# Substitutions in a nanobody against an XRE-family transcriptional regulator from Chitinophaga

Target, the XRE-family transcriptional regulator from Chitinophaga: MAEISKIDRYIIDKVRERRLELNITQVDLSLRLEKSDKYISQFESYKTGRRYSAFMINEIAKALDCSPRDFWPEKAL

Starting nanobody, our first baseline, numbered sequentially along the chain: QVQLQESGGGLVQAGGSLRLSCAASGSISSIDMMTWYRQAPGKQREWVATMLSDGNTYYASSVEGRFTLSRDNAKNTVYLQMNSLKPEDTAVYYCNLADRRGNYWGQGTQVTVSS

Predicted structure:
Amino acid sequence: MAEISKIDRYIIDKVRERRLELNITQVDLSLRLEKSDKYISQFESYKTGRRYSAFMINEIAKALDCSPRDFWPEKAL
Amino acid sequence: QVQLQESGGGLVQAGGSLRLSCAASGSISSIDMMTWYRQAPGKQREWVATMLSDGNTYYASSVEGRFTLSRDNAKNTVYLQMNSLKPEDTAVYYCNLADRRGNYWGQGTQVTVSS
Repeated sequence: MAEISKIDRYIIDKVRERRLELNITQVDLSLRLEKSDKYISQFESYKTGRRYSAFMINEIAKALDCSPRDFWPEKAL
Repeated sequence: QVQLQESGGGLVQAGGSLRLSCAASGSISSIDMMTWYRQAPGKQREWVATMLSDGNTYYASSVEGRFTLSRDNAKNTVYLQMNSLKPEDTAVYYCNLADRRGNYWGQGTQVTVSS
């Protein structure tokens, strides 16, 4: 089983943190992104091969009313 | 209709521990997440910790390593174990339950940490 990269884990964790700060469920965010109701949960479980594309990071930032920069570390990991 | 009851708050010295409970009752369906928030006087409400339906737990950086969530499914109760408490943890702690039908809040329990 391939391990999730440090950067992919970081981004998933930051998206989750912002979602939780706004009290938005995994299902709600999935539906805001026009995806299946299990979409976000598959990323947050760190399943193999699940990583947000740059396109999706931008769409998530719009849905969560924040900057895509908020999901990235200040320095390379 | 879901009802939430927080308990376990109180006064404790810095470095001490408290265990908060959030008991859910009523017509509970599939729970998406159970969350603790806290609010200190004059400050905005702050996310503390969340347990998702799969049992995974997540914590704000300010409490990670000190606070632990657990649950008792038979009692529909989530617990927040708070260790190594600091004066900065002083707040009213609120439990929130989100499911497919709605978002429900308890009335809160006061935690006061003296130096």

Everything here, structures and binding outcomes alike, was computed from predicted interfaces; nothing was measured.

## Thr50Arg + Tyr58Arg + Asn103Ser

Bearing the Thr50Arg + Tyr58Arg + Asn103Ser substitutions, the binder was predicted to bind the target less strongly than the starting design, which remained the baseline. Thr50 and Tyr58 sit in CDR2, where they had packed against the target's Leu20 and Arg16. Asn103, in CDR3, had hydrogen-bonded to the target's Asn23. The model gave no dependable placement for the replacements. Putting an arginine opposite the target's Arg16 probably invited charge repulsion, but with three changes made together, no single one can be blamed.

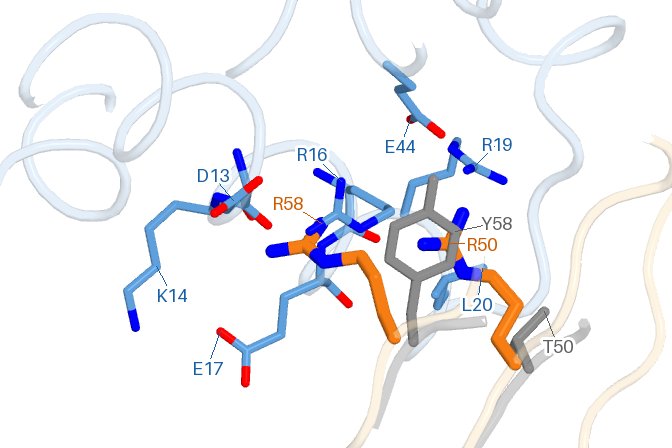
Thr50Arg and Tyr58Arg laid onto the earlier pose, with the old side chains in gray, the new ones in orange and target residues including Arg16, Arg19 and Leu20 in blue. Throughout, dashed lines are the polar contacts of just the one model drawn; the discussion ignores those that don't recur across predictions.

## Thr50Ile

Thr50Ile in the binder: likely a poorer binder than the baseline, so Thr50 stayed. This mutant tested position 50 on its own. Threonine had packed on the target's Leu20, and one might expect the greasier isoleucine to do that at least as well. No reliable pose emerged to show what it did instead. Isoleucine is bulkier and lacks threonine's hydroxyl, so either size or lost polarity may have counted against it.

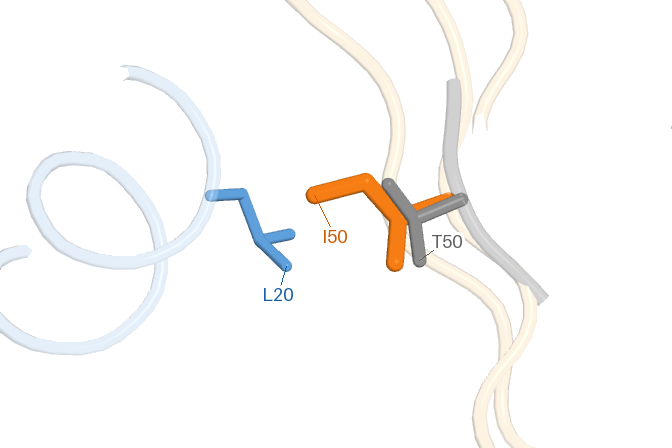
Thr50Ile laid onto the earlier pose, beside the target's Leu20.

## Asn56Arg

Introduce Asn56Arg and what you got was a predicted decline in binding. The baseline kept its asparagine. Asn56 lies in CDR2 and had no steady contact with the target, so there was little to lose directly. The arginine's position could not be modelled with confidence. A plausible reading is that a long, charged side chain was added without finding a settled partner.

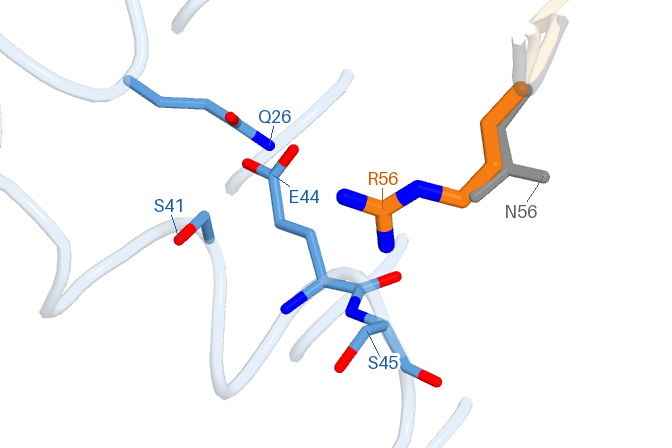
Asn56Arg laid onto the earlier pose, near the target's Gln26, Ser41, Glu44 and Ser45.

## Asp32Tyr + Tyr58Trp + Arg100Val

Bearing the Asp32Tyr + Tyr58Trp + Arg100Val substitutions, the binder was expected to bind the target less strongly, and none of the three was carried forward. Asp32, in CDR1, had packed on the target's Thr25; Tyr58 had packed on its Arg16; and Arg100, in CDR3, had only brushed its Asp37. The new contacts were too uncertain to read. Swapping Arg100 for valine removed a positive charge near the target's negative Asp37, which may have hurt, but the trio cannot be untangled.

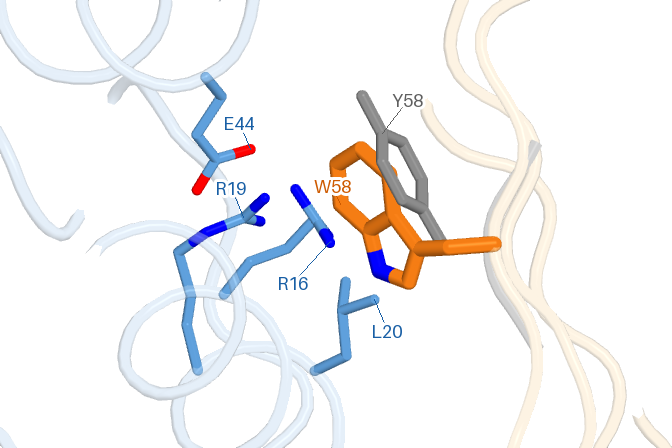
Tyr58Trp laid onto the earlier pose, near the target's Arg16, Arg19, Leu20 and Glu44.

## Tyr58His

Tyr58His in the binder: likely on par with the baseline, which therefore kept Tyr58. Here the contacts could be read. Tyrosine had packed on the target's Arg16; histidine still packed there and added a hydrogen bond to the same residue. That extra bond brought no visible gain in the prediction. Perhaps the smaller ring gave up about as much contact as the new bond returned.

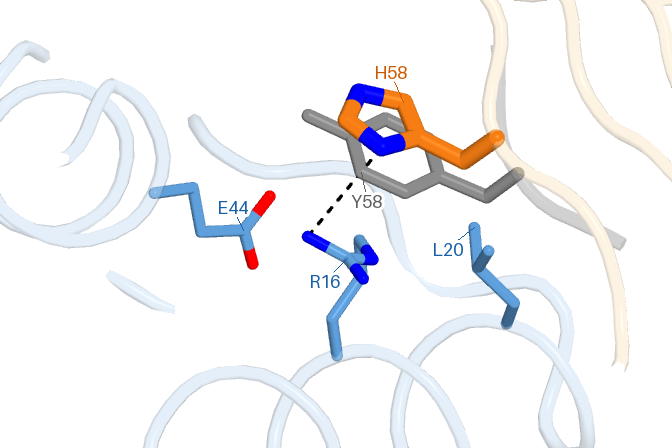
Tyr58His beside the target's Arg16, Leu20 and Glu44.

## Met33Leu + Leu52Phe + Tyr58Met

Introduce Met33Leu + Leu52Phe + Tyr58Met and what you got was a predicted decline in binding, with the baseline unchanged. Met33, in CDR1, had packed on the target's Leu20, Asn23 and Thr25. Leu52, in CDR2, had made only glancing contact with its Arg19, Gln26 and Glu44, while Tyr58 had packed on Arg16. None of the replacements settled into a trustworthy position. Phenylalanine offers nothing polar to those neighbors of position 52, a possible drawback, though the combined test cannot confirm it.

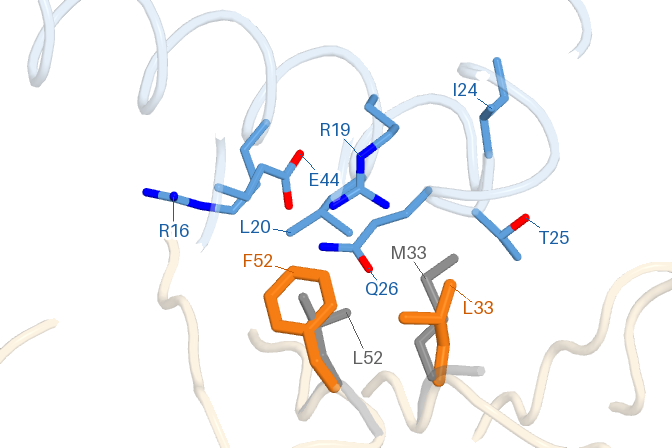
Met33Leu and Leu52Phe laid onto the earlier pose, near target residues including Arg19, Leu20, Thr25 and Glu44.

## Met33Leu

Bearing the Met33Leu substitution, the binder was predicted to bind the target less strongly, so Met33 stayed in the baseline. This mutant isolated one member of the previous trio. Methionine's packing on the target's Leu20, Asn23 and Thr25 was not replaced by anything the model could place confidently. Both side chains are hydrophobic, so a difference in shape seems likelier than one in polarity, but the contacts do not prove it.

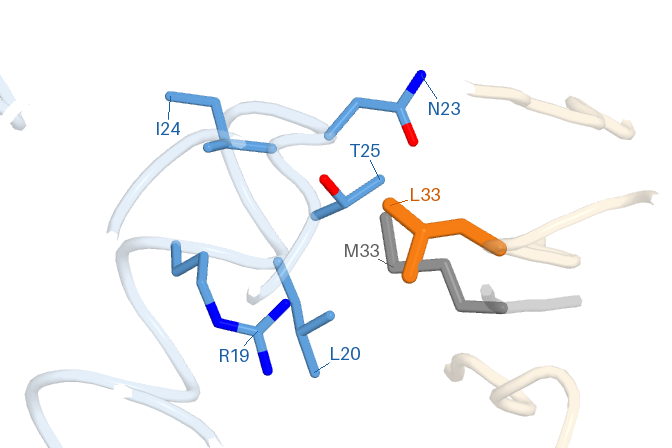
Met33Leu near the target's Arg19, Leu20, Asn23, Ile24 and Thr25.

## Met33Gln

Met33Gln in the binder: likely a better binder than the baseline, and Gln33 was carried forward. The substitution traded one kind of contact for another. Packing on the target's Leu20 and Asn23 disappeared, packing on Thr25 remained, and a hydrogen bond to the target's Arg19 appeared. A polar side chain able to engage a charged arginine probably made up for the lost hydrophobic contact.

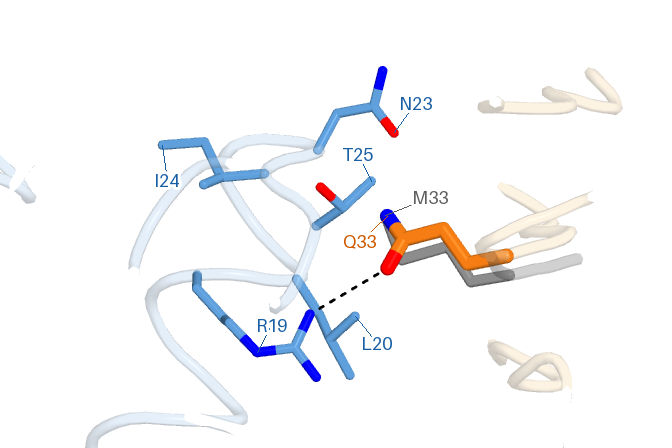
Met33Gln near the target's Arg19, Leu20, Asn23, Ile24 and Thr25.

## Tyr58Val

Introduce Tyr58Val, now alongside Gln33, and what you got was a predicted improvement in binding. Val58 joined the baseline. Valine is much smaller than tyrosine and has neither ring nor hydroxyl, yet it still packed on the target's Arg16. The contact list therefore barely explains the gain. One inference is that a compact side chain relieved crowding at this spot in CDR2.

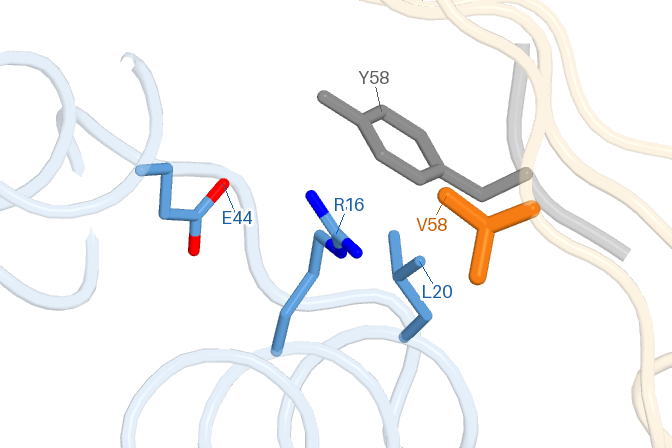
Tyr58Val beside the target's Arg16, Leu20 and Glu44.

## Asn56Tyr

Bearing the Asn56Tyr substitution, the binder was expected to bind the target less strongly, and Asn56 was retained. Asparagine still had no steady contact of its own. Tyrosine managed only a light touch on the target's Arg16 and Tyr46. Elsewhere, the binder's Asn96 gained a hydrogen bond to the target's Asn23, but that did not rescue the mutant. The added aromatic bulk probably cost more than its slight contact returned.

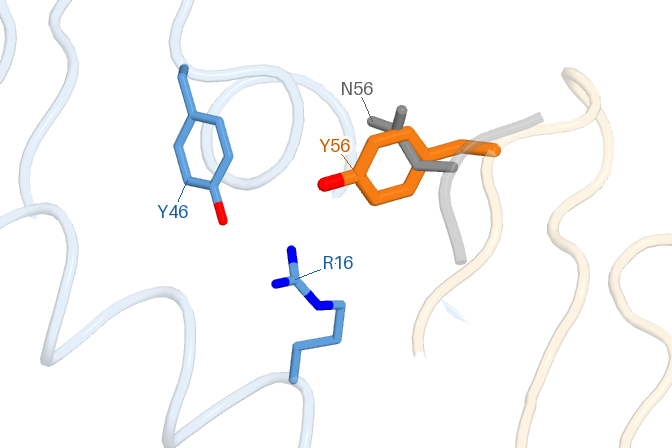
Asn56Tyr near the target's Arg16 and Tyr46.

## Leu52Asp

Leu52Asp in the binder: likely a far poorer binder than the baseline, which kept Leu52. Leucine had only grazed the target's Arg16, Arg19 and Glu44, and the aspartate could not be placed confidently. Its negative charge might be welcomed by the two arginines and repelled by the glutamate, so the contacts do not explain so large a drop.

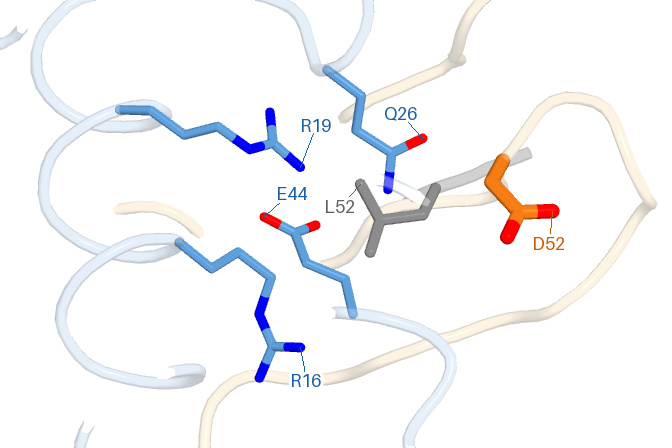
Leu52Asp near the target's Arg16, Arg19, Gln26 and Glu44.

## Gln33Ile

Introduce Gln33Ile and what you got was a large predicted decline in binding, so Gln33 remained. Glutamine had hydrogen-bonded to the target's Arg19 and packed on its Thr25. Isoleucine cannot make that side-chain hydrogen bond, and no dependable new pose appeared. Losing the polar partner for Arg19 is the likeliest reason, at least with the rest of this baseline around it.

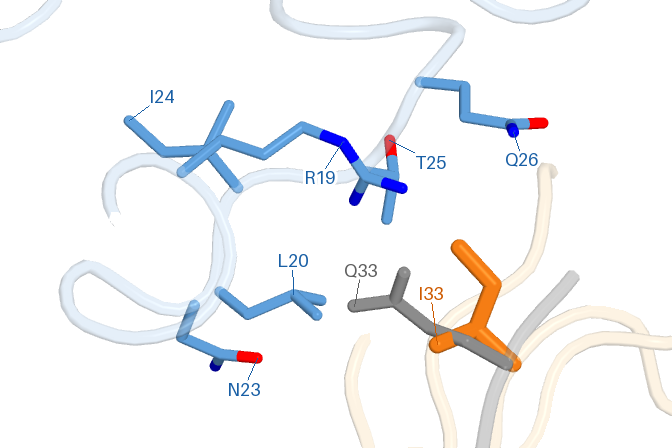
Gln33Ile laid onto the earlier pose, near target residues including Arg19, Leu20, Asn23 and Thr25.

## Asp32Tyr + Asn96Phe + Asn103Glu

Bearing the Asp32Tyr + Asn96Phe + Asn103Glu substitutions, the binder was predicted to bind the target far less strongly. The baseline stood. Asp32 had no steady contact in this design; Asn96, in CDR3, lightly touched the target's Asn23; and Asn103 hydrogen-bonded to that same Asn23. The model offered no firm replacement contacts. Disturbing two asparagines beside the target's polar Asn23 may have been costly, though the shares cannot be divided.

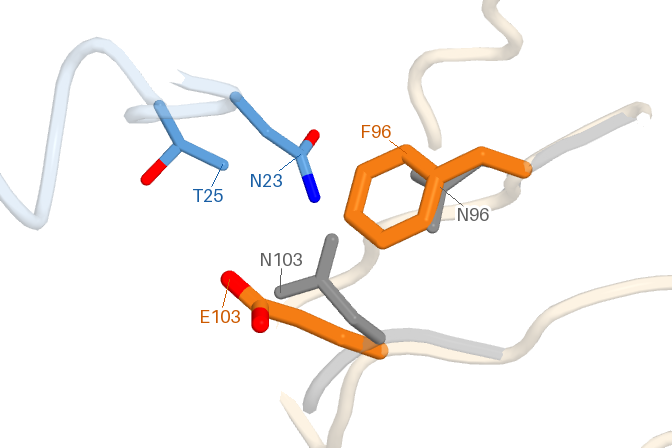
Asn96Phe and Asn103Glu laid onto the earlier pose, near the target's Asn23 and Thr25.

## Asn96Lys

Asn96Lys in the binder: likely a far poorer binder than the baseline, and Asn96 stayed. This mutant adopted a different predicted pose. Instead of resting lightly near the target's Asn23, the new lysine hydrogen-bonded to the backbone of the target's Glu34. So a new hydrogen bond did not mean better predicted binding. The longer, charged side chain may simply have been incompatible with the earlier arrangement.

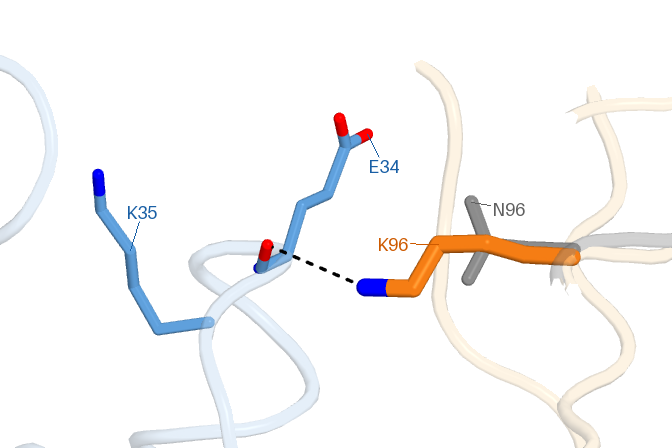
Asn96Lys with the old binder laid onto the new pose, near the target's Glu34 and Lys35.

## Gln33Met

Introduce Gln33Met and what you got was a predicted decline in binding, leaving Gln33 in the baseline. This restored the original residue, now with Val58 present. Methionine recovered its packing on the target's Leu20, Asn23 and Thr25 but lost the hydrogen bond to Arg19. The result agreed with the earlier exchange in the other direction, again suggesting that the polar contact was worth more here.

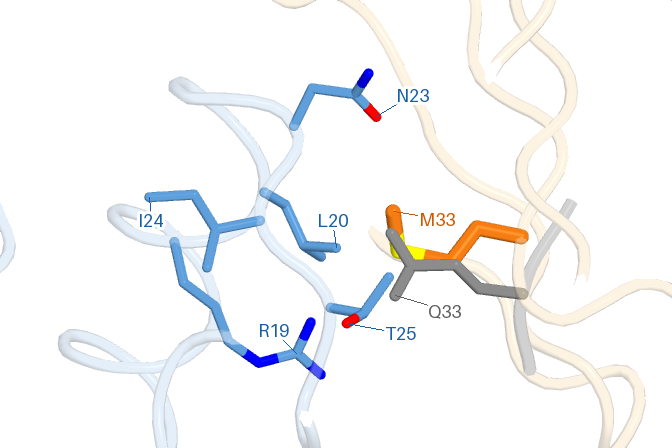
Gln33Met near the target's Arg19, Leu20, Asn23, Ile24 and Thr25.

## Gln33Ile + Leu52Asp + Asp99His

Bearing the Gln33Ile + Leu52Asp + Asp99His substitutions, the binder was predicted to bind the target far more strongly, and all three entered the baseline. The pose shifted. Ile33 now packed on the target's Leu20, Asn23, Ile24 and Thr25. Asp52 packed on Leu20, despite lying near the like-charged Glu44, and His99, in CDR3, just grazed Thr25.

Other binder residues moved too. Thr35 hydrogen-bonded to the target's Asn23, Thr50 to the backbone of its Leu20, and Asn56 packed on its Arg16, while framework Tyr37 lost its contacts with Leu20 and Asn23. Gln33Ile and Leu52Asp had each looked far worse alone, and Asp99His was never tested alone. The shifted pose probably let isoleucine use its hydrophobic surface, but the gain belongs to the combination.

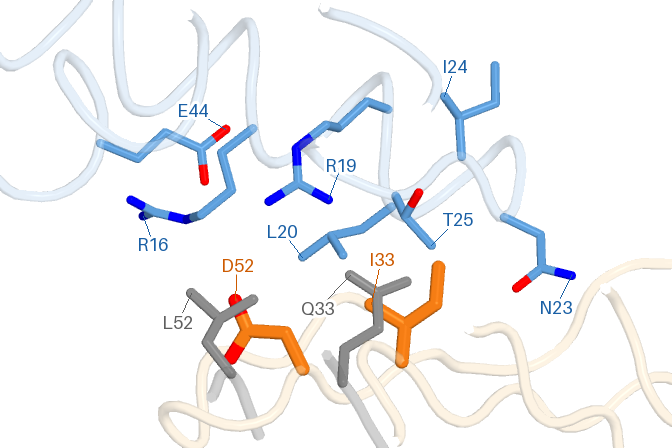
Gln33Ile and Leu52Asp near target residues including Arg16, Arg19, Leu20, Asn23 and Glu44.

## Asn56Tyr in the shifted pose

Asn56Tyr in the binder: likely a poorer binder than the baseline, so Asn56 stayed once more. On paper, the contacts looked richer. Tyrosine packed on the target's Arg16 and Leu20, the binder's Asp52 formed salt bridges with Arg16 and Arg19, and its Asp54 formed one with Arg16. Against that, Asp32 lost its packing on Thr25. That single loss hardly seems enough, so the contacts leave this result unexplained.

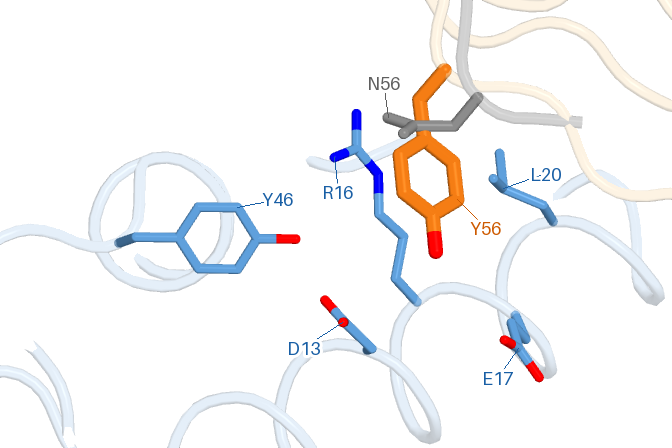
Asn56Tyr near the target's Asp13, Arg16, Glu17, Leu20 and Tyr46.

## The best design

The overall best was the baseline carrying Met33Ile + Leu52Asp + Tyr58Val + Asp99His relative to the start, and it was predicted to bind far more strongly than that start.

Best design: QVQLQESGGGLVQAGGSLRLSCAASGSISSIDIMTWYRQAPGKQREWVATMDSDGNTVYASSVEGRFTLSRDNAKNTVYLQMNSLKPEDTAVYYCNLAHRRGNYWGQGTQVTVSS

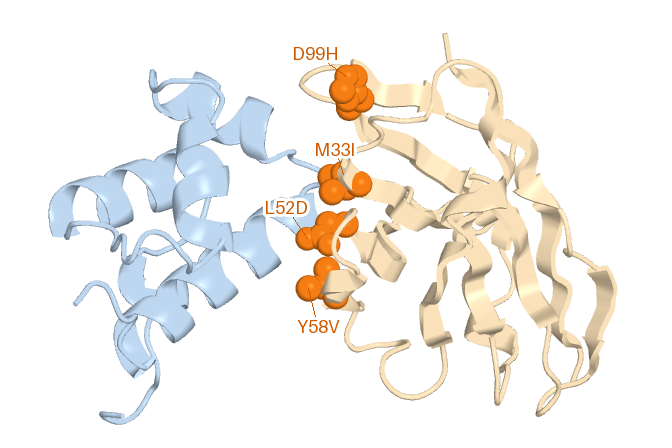
The whole final complex, with the target in pale blue, the binder in pale orange and the side chains that differ from the start as orange spheres.

## What this target wants from a binder

The predictions favor a compact hydrophobic and polar center, flanked by matched charges. Position 33 faces the target's Leu20, Asn23, Ile24 and Thr25. In the final pose it carries isoleucine; in the earlier pose, glutamine reaching Arg19 did better than methionine or isoleucine. The best residue there depends on the pose, so test it together with its neighbors.

At position 50, keep a small side chain with a hydroxyl: threonine packs on the target's Leu20 and bonds to its backbone, and isoleucine was predicted to be worse. At 58, favor compact valine, which in the final design packs on the target's Glu17 and Leu20. Histidine merely matched tyrosine, while arginine, tryptophan and methionine appeared only in losing combinations. At 56, keep asparagine; arginine failed once and tyrosine twice in the predictions.

Polar residues suit the target's Asn23, which Thr35 and Asn96 reach in the final model. Avoid lysine at 96. Asp32 packs on Thr25 and is worth keeping, though its replacement by tyrosine was only tried in groups.

In CDR3, the final model pairs Arg100 with the target's Asp37 and Arg101 with its Asp28, so positive charge belongs there, even with the target's Arg32 close to Arg101. Aspartate at 52 needs more caution: it lies near Glu44, and was favored only in company with Ile33 and His99. Finally, do not simply count contacts, since some mutants gained them and were still predicted to bind less well.